# Side-chain replacements in a nanobody against RuvC

The target was RuvC, a bacterial nuclease that resolves Holliday junctions: MATTVRILGIDPGSRKTGYGIIESSGHRNVHVANGCLSLGDGELAPRLLKILRGLSEIIEEYAPEEVAIEETFVNRANAASALVLGQARGAAICAIAGSGVPMAEYAAAQVKVAIAGNGRAEKQQVQHMVKVLLNLQDKLSPDASDALAVALTHAHVRGTRVKTGIALSKAWG

The starting binder was a 114-residue nanobody: QVQLVETGGGLVQPGGSLRLSCTASGFISSYGWMTWYRQAPGKQRELVAVIHKDGGMLNYTDSVRGRFTISRDNTKNMVYLQMNSLKPEDTAVYYCNVFWDNSWGQGTQVTVSS

Numbering runs sequentially along each chain and follows no antibody scheme. All structures and binding outcomes here were computed, and none was measured.

The site was largely helical, with a hydrophobic patch at target I115, M129, V132 and L133, bordered by polar Q125, H128, N135 and H156 and a loop carrying H27. The binder met it with W33 from CDR1, much of CDR2, F99 and W100 from CDR3, and nearby framework. Each round modified the best design so far, called the reference, beginning with the starting nanobody.

## Round 1: V50W+L58G

The V50W+L58G variant's predicted binding fell far below the reference's. In CDR2, V50 had rested against target M129 and V132, and L58 against H27. The variant had no reliable pose. Tryptophan may have crowded the patch, and glycine removed a packing side chain, but their effects could not be separated.

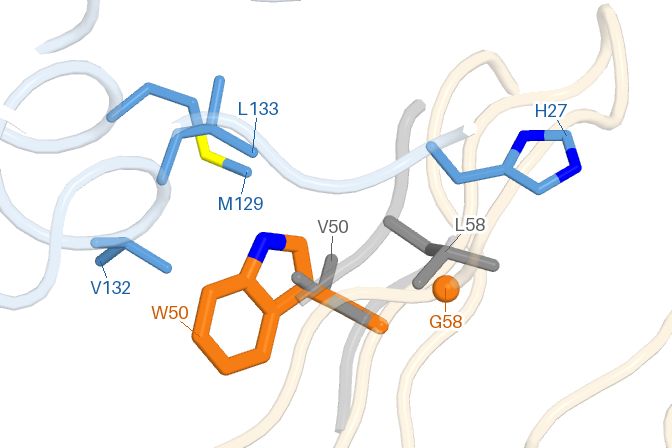
V50W+L58G overlaid on the reference pose near target H27, M129, V132 and L133, with old side chains gray, new ones orange and target residues blue. Only one of the repeated predictions is pictured each time, with dashes for its possible hydrogen bonds; the text counts only contacts that most of the models share.

## Round 2: V50S

The V50S mutant was expected to bind much less avidly than the reference. No convincing complex emerged. Serine is small and polar, so it probably could not replace valine's hydrophobic contact with target M129 and V132.

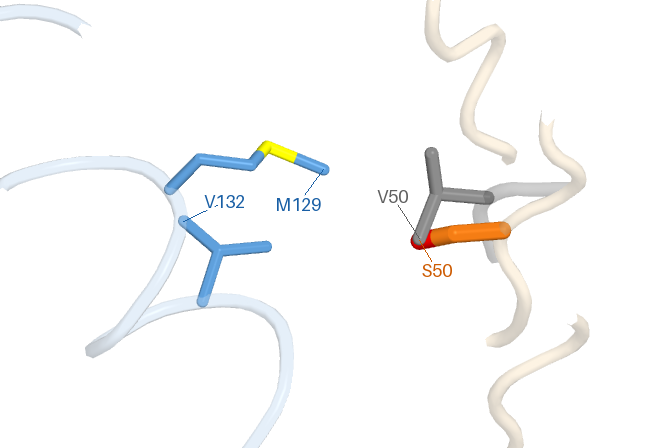
V50S beside target M129 and V132.

## Round 3: F99P+W100F

With F99P+W100F, the binder's predicted affinity rose. In CDR3, F99 had lain against target H128 and M129, whereas proline only grazed M129. W100 had hydrogen-bonded to the target's A116 backbone and packed against Q125 and H128. Phenylalanine gave up that bond, kept the packing and reached M129, which binder V50 ceased to touch.

The smaller ring may have seated better, or proline may have stiffened the loop. Neither was isolated, and both were carried forward.

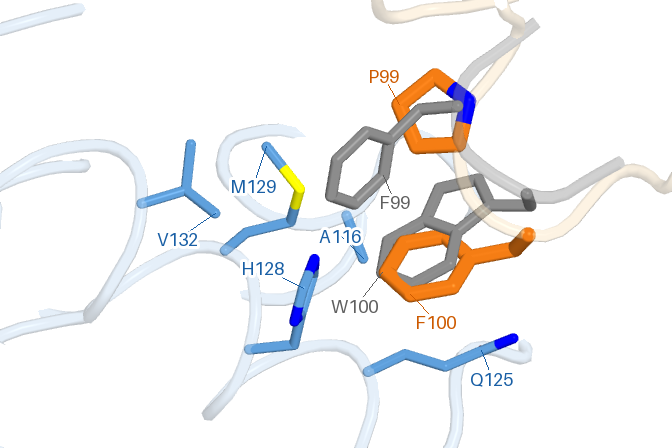
F99P+W100F near target A116, Q125, H128 and M129.

## Round 4: V50E+G55F

For V50E+G55F, the computed result was a severe regression from the reference. V50 had touched target V132, and the backbone of G55, also in CDR2, had hydrogen-bonded to target H27. The variant could not be placed confidently. A carboxylate against a hydrophobic patch and a bulky ring replacing a flexible glycine were both plausible causes.

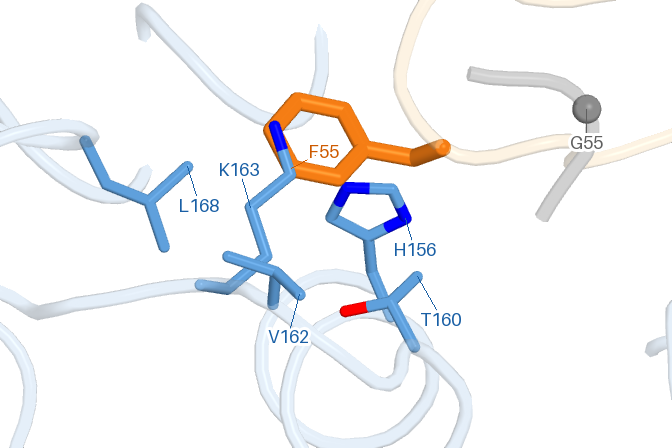
G55F overlaid on the reference pose near target H156, T160, V162 and K163.

## Round 5: F100V

The predicted binding outcome for F100V was a large loss. F100 had spanned target Q125, H128 and M129, and valine left no dependable pose. A short, branched side chain probably could not cover that surface, so hydrophobicity alone seemed insufficient.

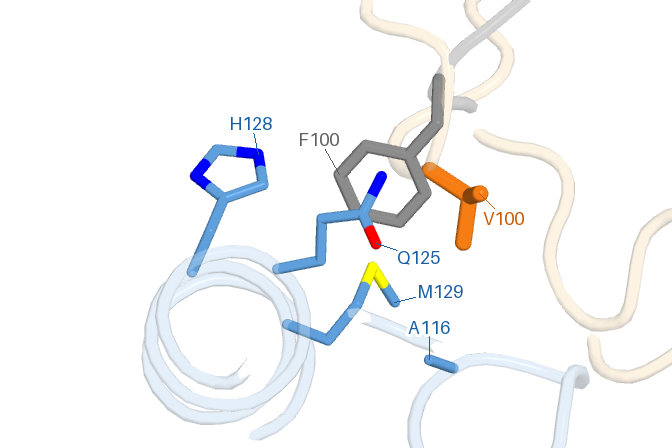
F100V near target Q125, H128 and M129.

## Round 6: H52R

The H52R variant outperformed the reference in predicted binding. In CDR2, histidine had simply packed against target H156. Arginine preserved that contact and hydrogen-bonded to both H156 and the A114 backbone, although binder M57 lost touch with target L133. Arginine's reach and hydrogen-bond donors likely suited this polar edge. R52 joined the reference.

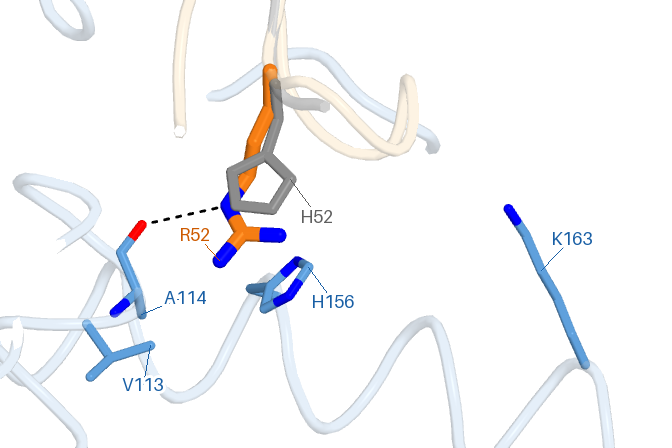
H52R near target A114 and H156.

## Round 7: N59F

The N59F mutant was expected to bind far less avidly than the reference. N59, in CDR2, had hydrogen-bonded to target N135 and the backbone of V132 and L133, while packing against L133. Phenylalanine gave no credible pose, plausibly because its ring could supply none of those bonds.

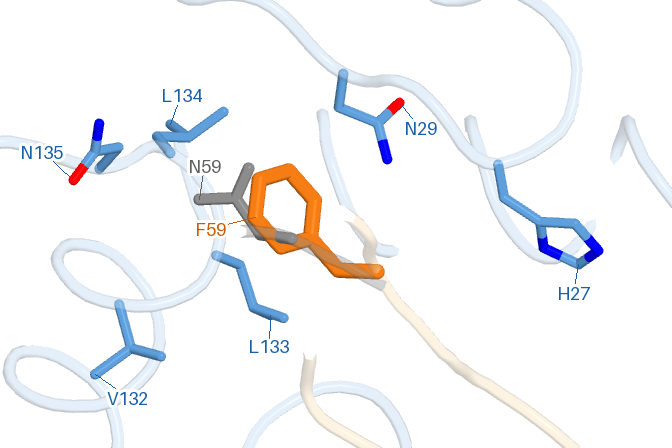
N59F near target V132, L133 and N135.

## Round 8: D54Y+N59L

With D54Y+N59L, predicted affinity dropped steeply. D54, in CDR2, by then only brushed target H156, while N59 still held its hydrogen bonds. The variant's placement was unresolved. Leucine resembles asparagine in size but lacks its amide, which could explain the loss, though tyrosine may have contributed.

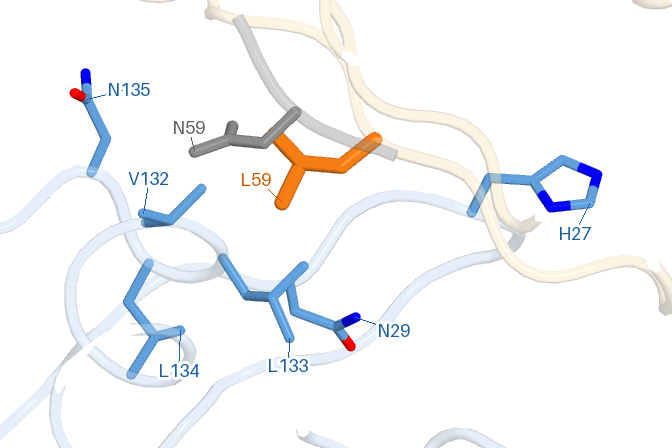
N59L near target V132, L133 and N135.

## Round 9: L58T+F100H

For L58T+F100H, the model gave a major regression from the reference. Threonine scarcely reached target H27, where leucine had packed. Histidine only skimmed target A116 and Q125, giving up phenylalanine's contacts with H128 and M129. Binder Y31 gained contact with target V113, but the smaller, more polar side chains apparently surrendered too much packing between them.

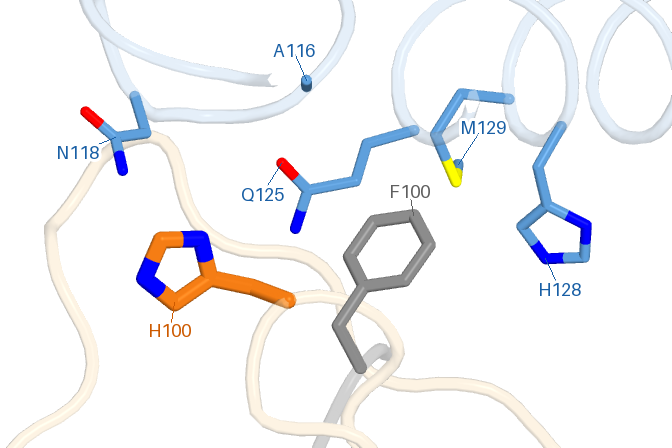
F100H near target A116, Q125, H128 and M129.

## Round 10: R52H+N59S

The computed outcome for R52H+N59S was a heavy loss. The pair removed arginine's links to target A114 and H156 and shortened the side chain serving V132, L133 and N135. No trustworthy pose remained. Earlier designs had docked with H52, suggesting that serine's short reach added to the damage.

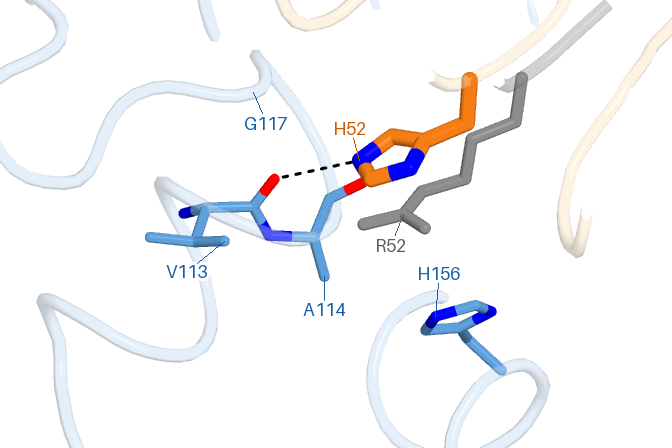
R52H near target A114 and H156.

## Round 11: G32L+N59Y

The G32L+N59Y variant underperformed the reference in predicted binding. In CDR1, leucine packed against target A116 and G117, where glycine had just grazed G117. Tyrosine touched and hydrogen-bonded to target N135 but lost asparagine's bonds to the V132 and L133 backbone. Binder V50 also left V132, and binder Y60 lost its backbone bond to N135. These losses seemingly outweighed the new packing.

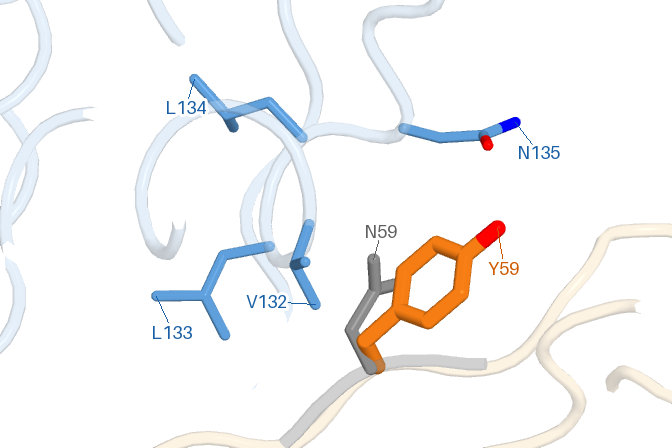
N59Y near target V132, L133 and N135.

## Round 12: W33D+F100Y

The W33D+F100Y mutant was expected to bind much more weakly than the reference. W33 had covered target I115, M129 and L133 and hydrogen-bonded to the I115 backbone, while F100 had covered Q125, H128 and M129. No pose was well supported. Exchanging a large ring for a charge on the hydrophobic patch seemed the likelier cause, but tyrosine was not tested alone.

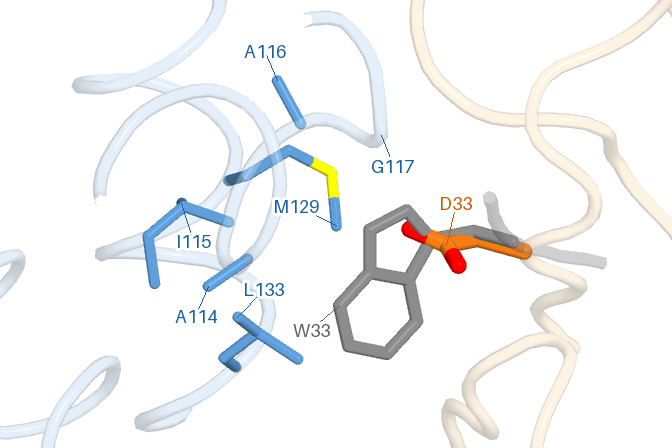
W33D near target I115, M129 and L133.

## Round 13: N59H

With N59H, the binder's predicted affinity fell sharply. Its position on the target became uncertain. Histidine can hydrogen-bond, but its ring probably could not match the amide's geometry toward target V132, L133 and N135.

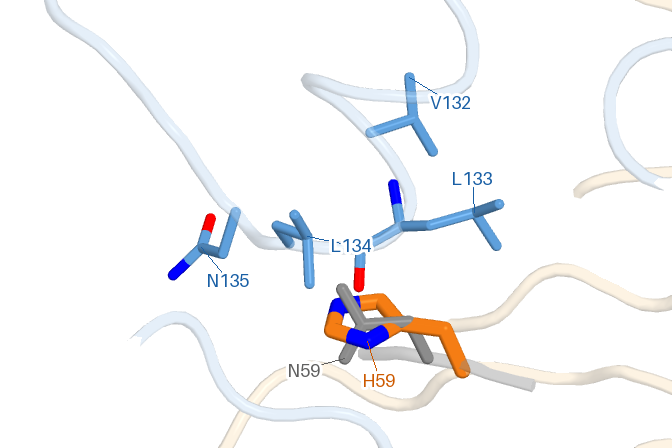
N59H near target V132, L133 and N135.

## Round 14: G32L

For G32L alone, the prediction was an improvement on the reference. Leucine again packed against target A116 and G117, apparently filling space that glycine left empty. Binder M57 regained target L133, while W33 lost its packing on I115 but kept the backbone bond. L32 was carried forward, and its gain implicated N59Y in the loss of round 11.

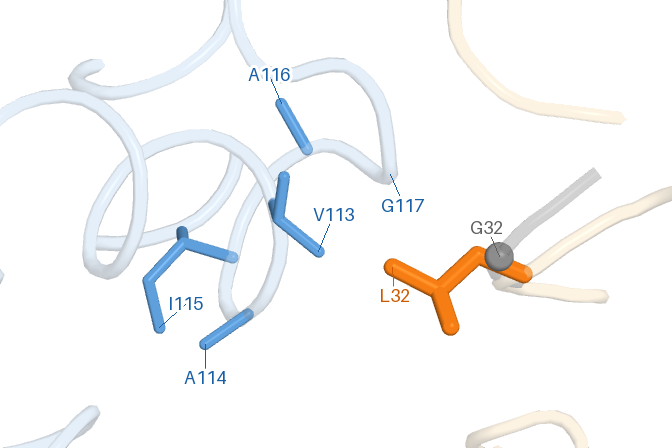
G32L beside target A116 and G117.

## Round 15: N59M

The predicted outcome for N59M was a loss. Methionine lay against target L133 and N135 but made none of asparagine's hydrogen bonds. Binder T61 gained a bond to N135 as Y60 lost its own. Flexible packing apparently could not substitute for the amide.

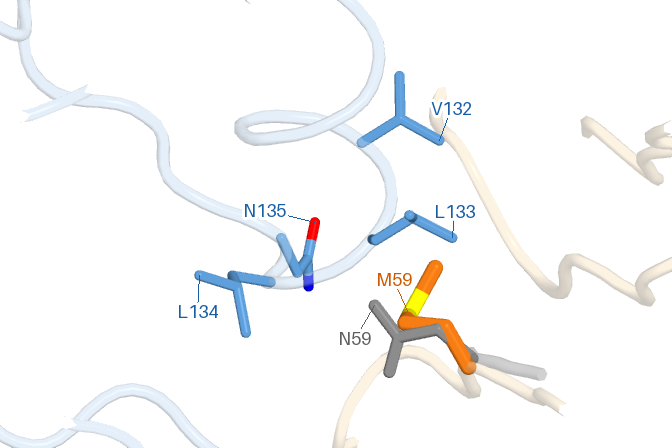
N59M near target L133 and N135.

## Round 16: G55S

The G55S variant's predicted binding roughly paralleled the reference's. Serine retained glycine's hydrogen bond to target H27, which came from the binder's backbone and needed no side chain. The reference kept G55.

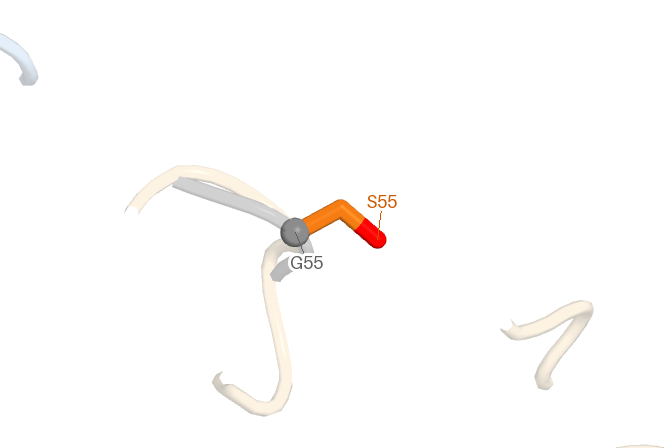
G55S, with no target residue near enough to draw.

## The resulting design

The best design carried G32L+H52R+F99P+W100F. It had a confidently modelled interface and was predicted to bind far better than the starting nanobody.

Its sequence was: QVQLVETGGGLVQPGGSLRLSCTASGFISSYLWMTWYRQAPGKQRELVAVIRKDGGMLNYTDSVRGRFTISRDNTKNMVYLQMNSLKPEDTAVYYCNVPFDNSWGQGTQVTVSS

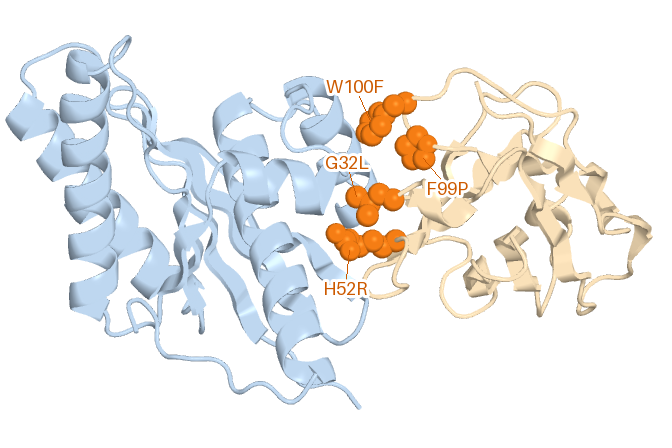
The final complex, with the target pale blue, the binder pale orange and side chains differing from the start as orange spheres.

## What the predictions favored

The predictions favored hydrophobic cover for target M129, V132 and L133, supplied chiefly by binder W33, V50 and M57. Phenylalanine at binder position 100, introduced with P99, suited target Q125, H128 and M129. Leucines at binder positions 32 and 58 served the edges, at target A116 and G117 and at H27, respectively.

The polar positions called for a precise fit: a long hydrogen-bond donor, arginine, at binder 52 for target A114 and H156, and asparagine at binder 59 for target N135 and the V132 and L133 backbone. Every variant that replaced N59 fared worse, whereas position 55 tolerated serine.

The predictions argued against serine at binder 50 and valine at 100. Charge at 33 or 50, bulk at 50 or 55, a smaller residue at 58 and a more polar ring at 100 also looked unfavorable, though that evidence came only from paired replacements.